Nanobody variants against a molybdopterin synthase subunit

The target was the molybdopterin synthase sulfur carrier subunit from Chloroflexota.

Target sequence: MSGYSVNHIKLLFFATIRDRIGMKSLELDVPSDMTVKKLKEKLAEEYPGLKDSMKSVLIAVNHEYAFDEAILPGDAEIALFPPVSGG

Starting nanobody, numbered sequentially along the chain: EVQLVESGGGLVQPGGSLTLSCAASGFTSSRSPDAWYRQAPGKKRELVARISSSGMTNYMDSVKGRFTISRDNAKNSVYLQMNSLRAEDTAVYYCAKLVVEQYGDTPRRKEYWGQGTLVTVSS

Predicted starting complex, target first:
Amino acid sequence: MSGYSVNHIKLLFFATIRDRIGMKSLELDVPSDMTVKKLKEKLAEEYPGLKDSMKSVLIAVNHEYAFDEAILPGDAEIALFPPVSGG
Amino acid sequence: EVQLVESGGGLVQPGGSLTLSCAASGFTSSRSPDAWYRQAPGKKRELVARISSSGMTNYMDSVKGRFTISRDNAKNSVYLQMNSLRAEDTAVYYCAKLVVEQYGDTPRRKEYWGQGTLVTVSS
Repeated sequence: MSGYSVNHIKLLFFATIRDRIGMKSLELDVPSDMTVKKLKEKLAEEYPGLKDSMKSVLIAVNHEYAFDEAILPGDAEIALFPPVSGG
Repeated sequence: EVQLVESGGGLVQPGGSLTLSCAASGFTSSRSPDAWYRQAPGKKRELVARISSSGMTNYMDSVKGRFTISRDNAKNSVYLQMNSLRAEDTAVYYCAKLVVEQYGDTPRRKEYWGQGTLVTVSS
């Protein structure tokens, strides 16, 4: 096992995402190469009520919108909220 | 207040290169723009490239391998190196910074846009 390292991250859930998962926040450790896409897949698998939500969820990492291929930085604050119009 | 100013546009022949620059001013903290968009006449504005806070990049398919986005946070600037330019790259290019200023069930979002710089690729 080469180069394994872990990043601690904090997830914040808003609106219908919060209601469906039943919590407003979650702290967890993830591999240092975790991407936004893999995080969404992990949440959909571990919380089946979020599965459809993860198809359209908006992700902000440290107050910036993030794309699926982005690697989560250490100590990331990750906000998940449903889509809104505009923008 | 906050302003994003693009520069570096111009007329270039197919196969040529240009470097676009965008400098941000007026933020209360050091912040660089993180995206380039373009708009050709009669078309909708489309995302060309973006760069995350960790330095990860994403490009539209038609520019992959030809364009490179980079950022210099010390200068609050973002750049777009455009190589192997084609006629379909002709557009006004805009830099942007899109942030979520305040989280919540109705998050406050803010979009900062430059005025644009024209790139014309003409044979």

All structures and binding effects were computed in silico, not measured.

1. The first step mutated S to N at position 52, in the binder's CDR2, and predicted binding was essentially unchanged. Neither version could be placed reliably on the target, so there were no contacts to interpret. The starting sequence remained the working design.

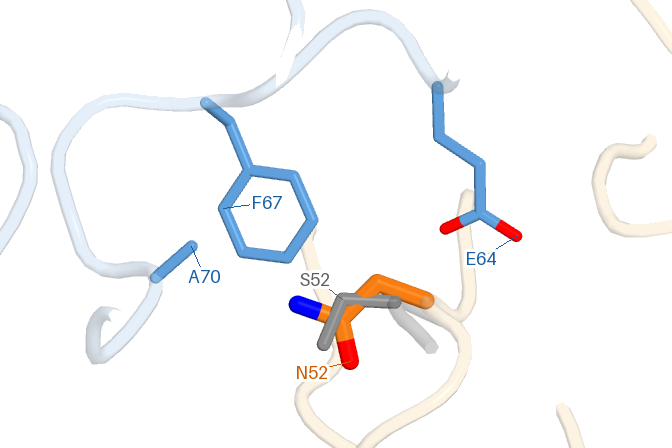
S to N at position 52 near target E64, F67 and A70, with the old side chain gray, the new one orange and target residues blue. Each close-up shows one of several predicted models, with close polar atoms joined by dashes; the text counts only contacts that most of the models share.

2. Two CDR3 mutations, V to N at position 100 and D to W at position 105, together reduced predicted binding. The binding mode was still uncertain, leaving the loss unexplained, and the pair was dropped.

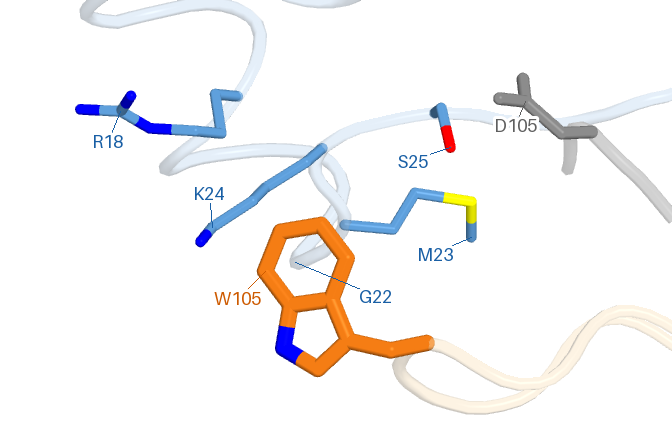
D to W at position 105 near target R18, M23 and K24, with the old binder laid onto the new pose.

3. R to E at position 109, in CDR3, was predicted to be tolerated, with no gain, and was not kept. Because neither design had a well-defined pose, this charge reversal said little about what the position would need in a formed interface.

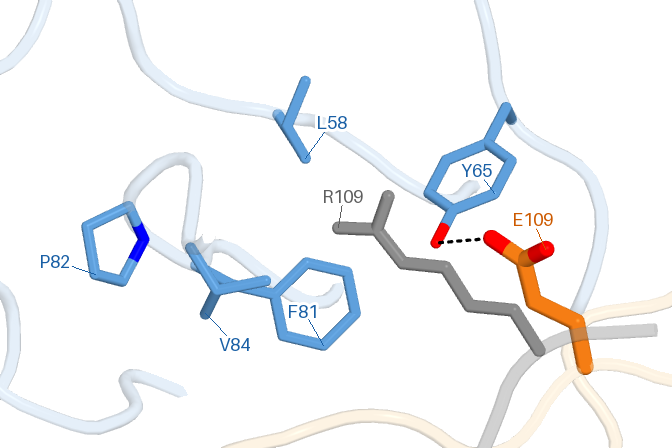
R to E at position 109, shown with target Y65, F81 and P82.

4. With P to L at position 33, in CDR1, the nanobody was predicted to bind far more tightly. A credible pose emerged, in which L33 lay against target Y65 and F67. Leucine offers a longer nonpolar side chain to these aromatic rings and lifts proline's backbone constraint, and either effect may have helped. This variant became the working design.

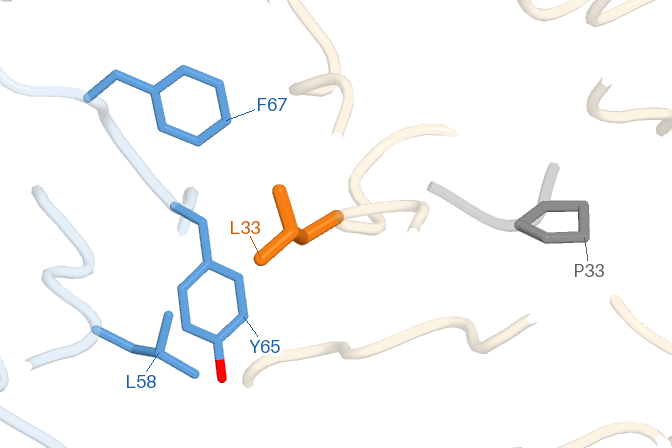
P to L at position 33 near target L58, Y65 and F67, with the old binder laid onto the new pose.

5. L to Y at position 98, in CDR3, was predicted to be severely damaging. L98 had contacted target Y65 and V84, whereas the variant had no dependable placement. The rigid, hydroxyl-bearing ring probably fitted poorly in a space suited to leucine.

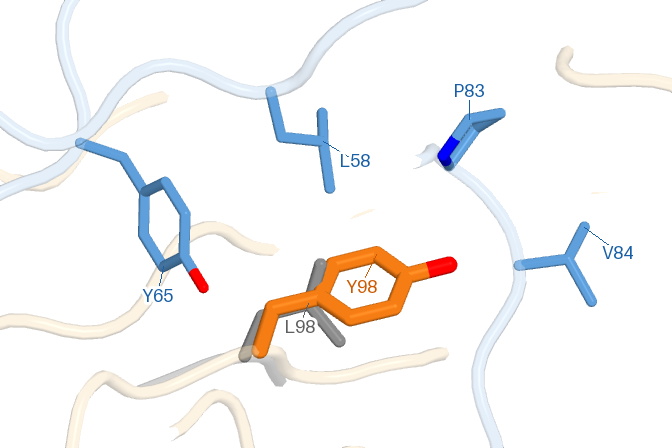
L to Y at position 98 beside target L58, Y65 and V84.

6. This step combined I to L at position 51, in CDR2, with R to K at position 109, and the variant greatly underperformed in silico. I51 had grazed target F67, while L51 made no consistent contact. R109 had touched target Y65 and F81 and hydrogen-bonded to the P82 backbone; K109 lay against target L58 and Y65 without that bond. The binder shifted, gaining some contacts but losing others, including its R45 bond to the target S85 backbone. The two mutations' effects could not be separated here.

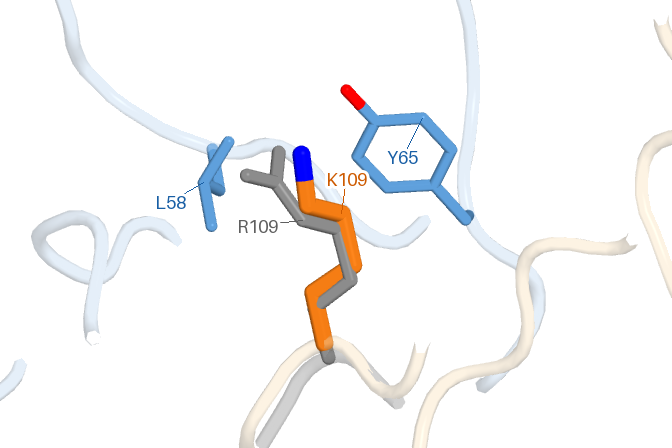
R to K at position 109 near target L58 and Y65, with the old binder superimposed on the new pose.

7. N to V at position 58, in CDR2, and P to V at position 107, in CDR3, were together expected to enhance affinity. Position 58 stayed against target F67, now with a nonpolar side chain that plausibly suited the ring better. P107 had contacted target L12 and F14, whereas V107 met F14 and H63. Binder T106 lost target F14, but binder Y37 gained contact with target G86, and both Y37 and binder R50 formed hydrogen bonds to the target G87 backbone. Neither mutation could be credited alone, and both entered the working design.

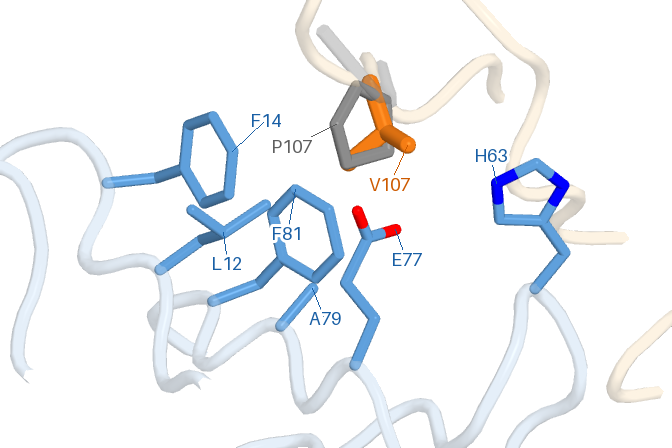
P to V at position 107 among target L12, F14 and H63.

8. R to K at position 109, now on its own, sharply reduced predicted binding. Lysine preserved the positive charge and the contact with target F81, but not the hydrogen bond to the P82 backbone. Binder Y37 also lost target G86 and G87, and binder E111 lost target V84. Arginine's reach and hydrogen-bonding geometry therefore seemed to matter beyond its charge.

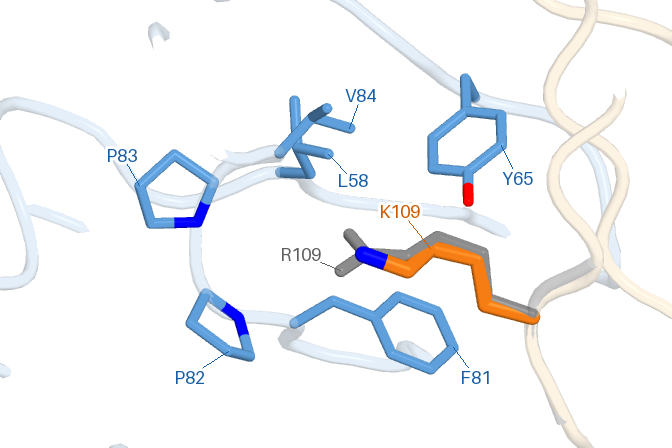
R to K at position 109 alongside target F81, P82 and V84.

9. A CDR3 variant carrying R to Y at position 108 and R to L at position 109 was predicted to bind much more weakly. R108 had only brushed target F81, while R109 had rested on it and bonded to the target P82 backbone. No reliable pose remained. Leucine's side chain cannot donate that hydrogen bond, a plausible cause, although Y108 may have contributed.

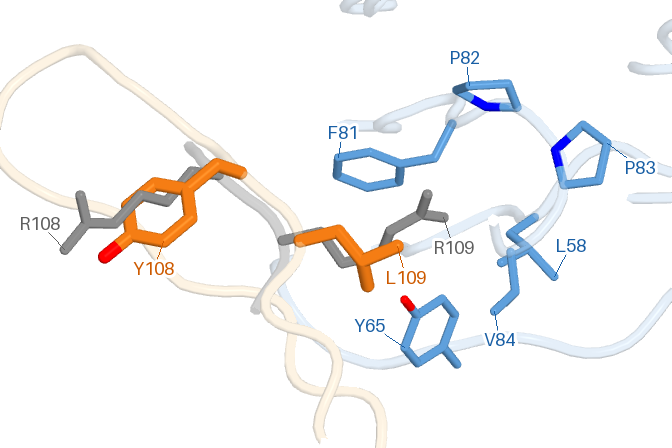
R to Y at position 108 and R to L at position 109, with target Y65, F81 and P82.

10. Mutating L to Y at position 33 was expected to reduce affinity greatly. Leucine had reached both target Y65 and F67, but tyrosine retained only Y65. Binder S52 also lost target F67, and binder Y37 lost target G86 and G87. The larger side chain may have kept neighboring parts of the interface from seating properly.

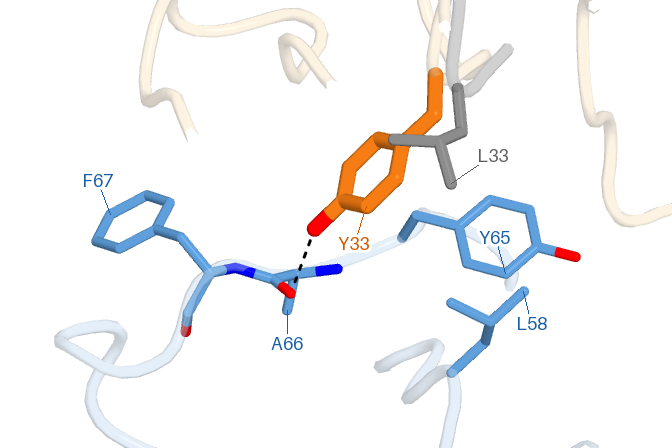
L to Y at position 33 next to target Y65, A66 and F67.

11. When L to Y at position 33 was paired with S to I at position 53, in CDR2, predicted binding fell steeply. L33 had contacted target Y65 and F67, and S53 had hydrogen-bonded to target E64; the variant's placement was uncertain. Isoleucine lacks serine's hydroxyl, but Y33 had already been very damaging in silico, so the cost of I53 remained unknown.

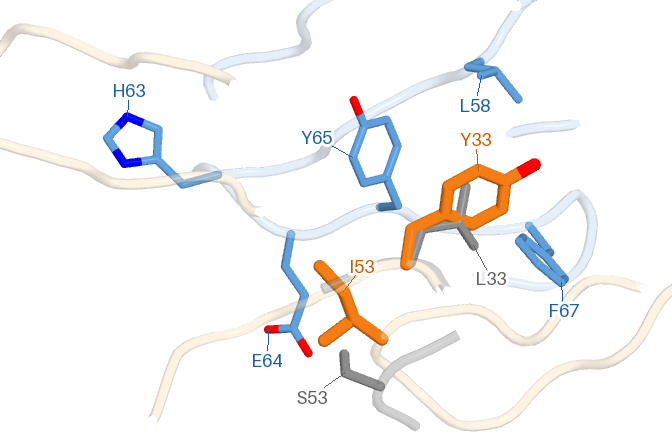
L to Y at position 33 and S to I at position 53 near target E64, Y65 and F67, with the variant laid onto the earlier pose.

12. The variant with L to M at position 98 underperformed the working design in silico. Methionine kept leucine's contacts with target Y65 and V84, although binder Y37 lost its bond to the target G87 backbone. The penalty was smaller than with tyrosine in step 5, suggesting that a flexible nonpolar chain fitted better than a ring, and branched leucine better still.

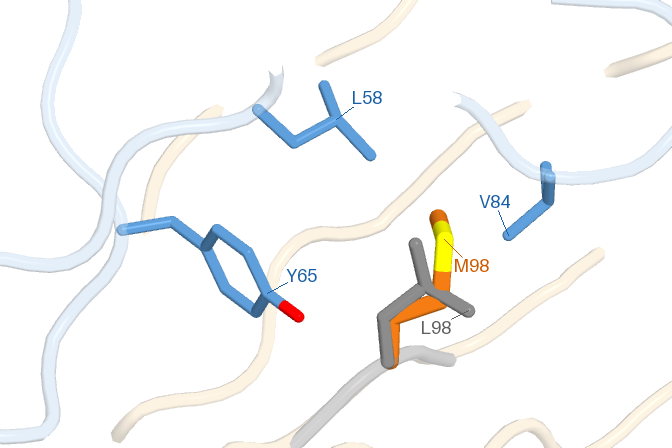
L to M at position 98, shown with target L58, Y65 and V84.

13. Together, L to F at position 33 and T to F at position 106, in CDR3, were predicted to be highly damaging. L33 had engaged target Y65 and F67, T106 had only skimmed target L12 and F14, and the variant could not be positioned with confidence. A poor fit for aromatic rings at position 33 would agree with step 10, but F106 could also have been responsible.

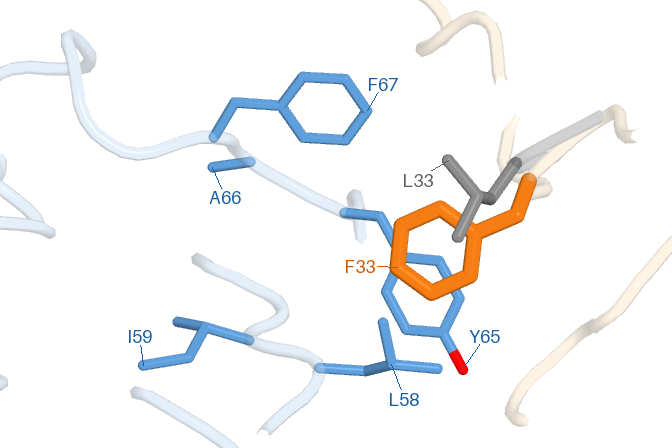
L to F at position 33 near target L58, Y65 and F67, with the variant superimposed on the earlier pose.

14. I to E at position 51, combined with L to M at position 98, greatly reduced predicted binding. Position 51 still grazed target F67 and position 98 still met target Y65 and V84, while binder R31 lost its packing against target E64. Since M98 alone had cost less, E51 probably added to the damage. The contacts explained little, though a charge at this usually inward-facing position may have disturbed the binder itself.

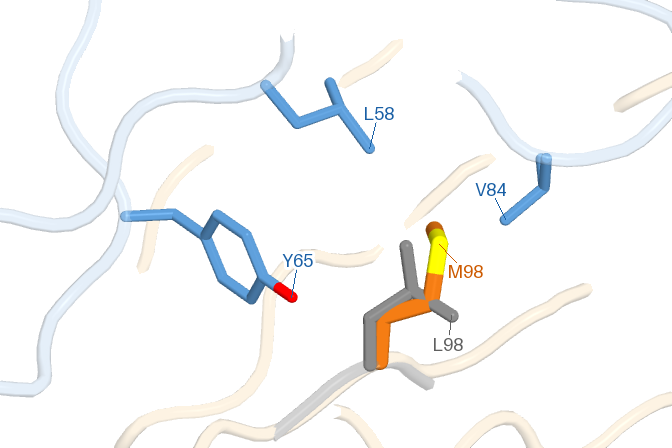
L to M at position 98 beside target L58, Y65 and V84.

15. S to I at position 52 left predicted binding about the same. Serine had touched target F67, and isoleucine extended to Y65 and A66 as well, but binder L33 lost its own contact with F67. The gain and loss may have canceled out, and the working design kept S52.

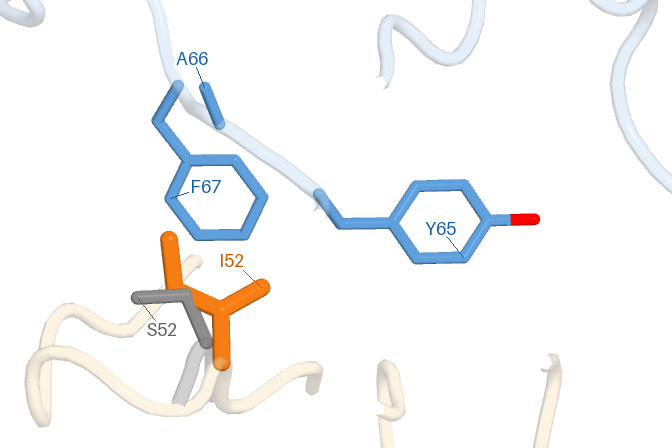
S to I at position 52 alongside target Y65, A66 and F67.

16. With R to T at position 31, in CDR1, and Q to L at position 102, in CDR3, the nanobody was predicted to bind far more weakly. R31 had formed a salt bridge with target E64 and a hydrogen bond to the N62 backbone, whereas short, neutral T31 scarcely reached target H63 and E64. L102 contacted target F14, H63 and A79 but lacked glutamine's hydrogen bond to H63. The pose moved, and binder Y37 lost target V84, G86 and G87. The new contacts apparently failed to replace the lost ones, though neither mutation was isolated.

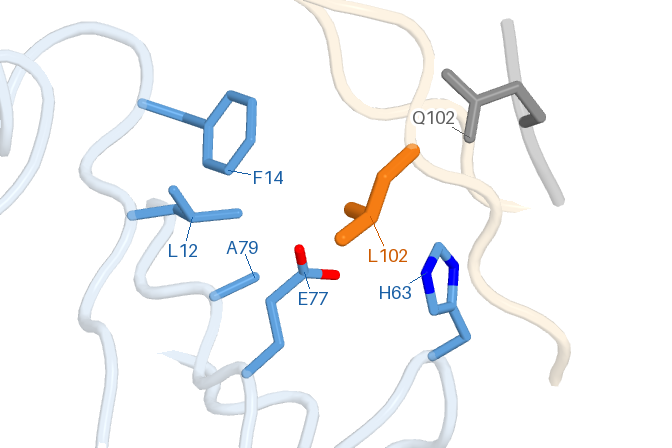
Q to L at position 102 near target F14, H63 and A79, with the old binder laid onto the new pose.

17. The pairing of M to N at position 56, in CDR2, with R to E at position 109 underperformed by a wide margin in silico. M56 had rested on target F67 and R109 had engaged target F81 and P82, but the variant had no trustworthy pose. Asparagine offers less nonpolar surface, and glutamate cannot donate arginine's hydrogen bond, so either could have mattered. E109 had perhaps been tolerated in step 3 because there was no settled interface to disrupt.

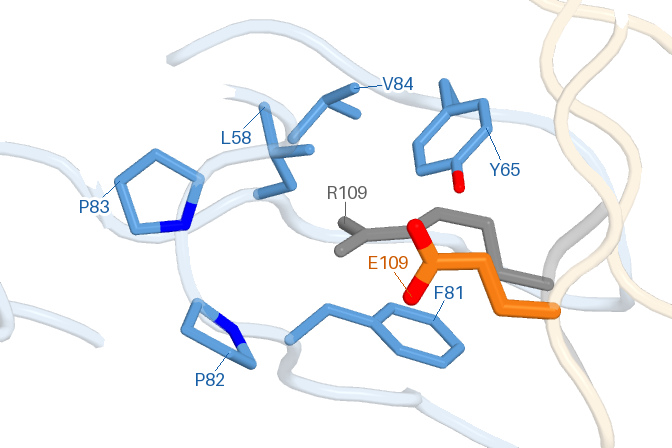
R to E at position 109 among target F81, P82 and V84.

18. Q to S at position 102 was expected to reduce affinity. Glutamine had lain against target H63 and hydrogen-bonded to it, while serine made only marginal contact. Binder V107 also exchanged target H63 for L12. Polarity alone seemed insufficient without glutamine's length, and the mutation was not kept.

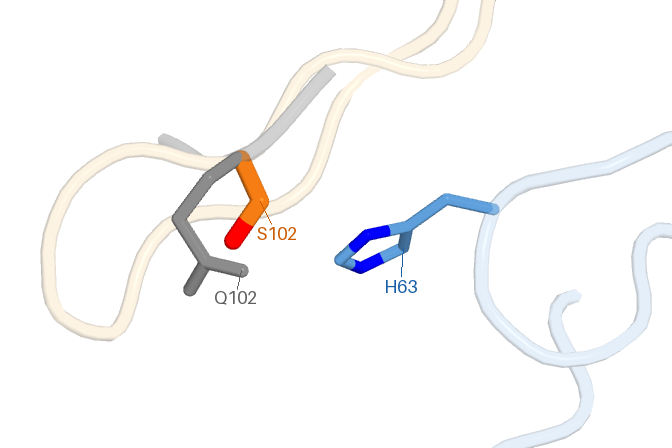
Q to S at position 102 next to target H63.

The best design overall was the working design from step 7, which far outperformed the start in silico. It carried P to L at position 33, N to V at position 58 and P to V at position 107.

Final sequence: EVQLVESGGGLVQPGGSLTLSCAASGFTSSRSLDAWYRQAPGKKRELVARISSSGMTVYMDSVKGRFTISRDNAKNSVYLQMNSLRAEDTAVYYCAKLVVEQYGDTVRRKEYWGQGTLVTVSS

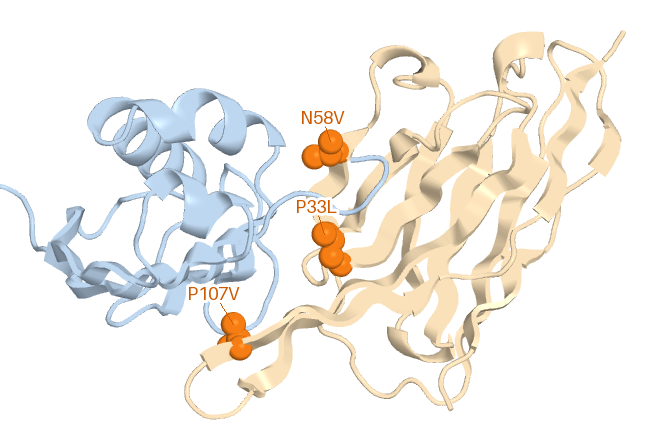
The whole final complex, with the target pale blue, the binder pale orange and the side chains that differ from the start as orange spheres.

The predictions favored moderately sized nonpolar side chains against the target's aromatic residues. Binder L33 covered target Y65 and F67, binder L98 met Y65 and V84, and binder V100 lay against A60, H63, Y65 and F81. Binder M56 and V58 added contact with target F67, and V107 with target F14 and H63, although V58 and V107 were only assessed together.

Around this patch, the predictions favored long polar side chains: R109 for the target P82 backbone, Q102 for target H63 and, less certainly, R31 for target E64, which also bonded to binder S53. The modeled interface held the target's C-terminal tail, V84 to G87, through framework Y37, R45, L47 and W113, helped by binder R50 and E111. The changes to avoid, by these predictions, were aromatic rings at binder positions 33 and 98, methionine at 98, shorter side chains at 102 and 109, and probably a negative charge at 51.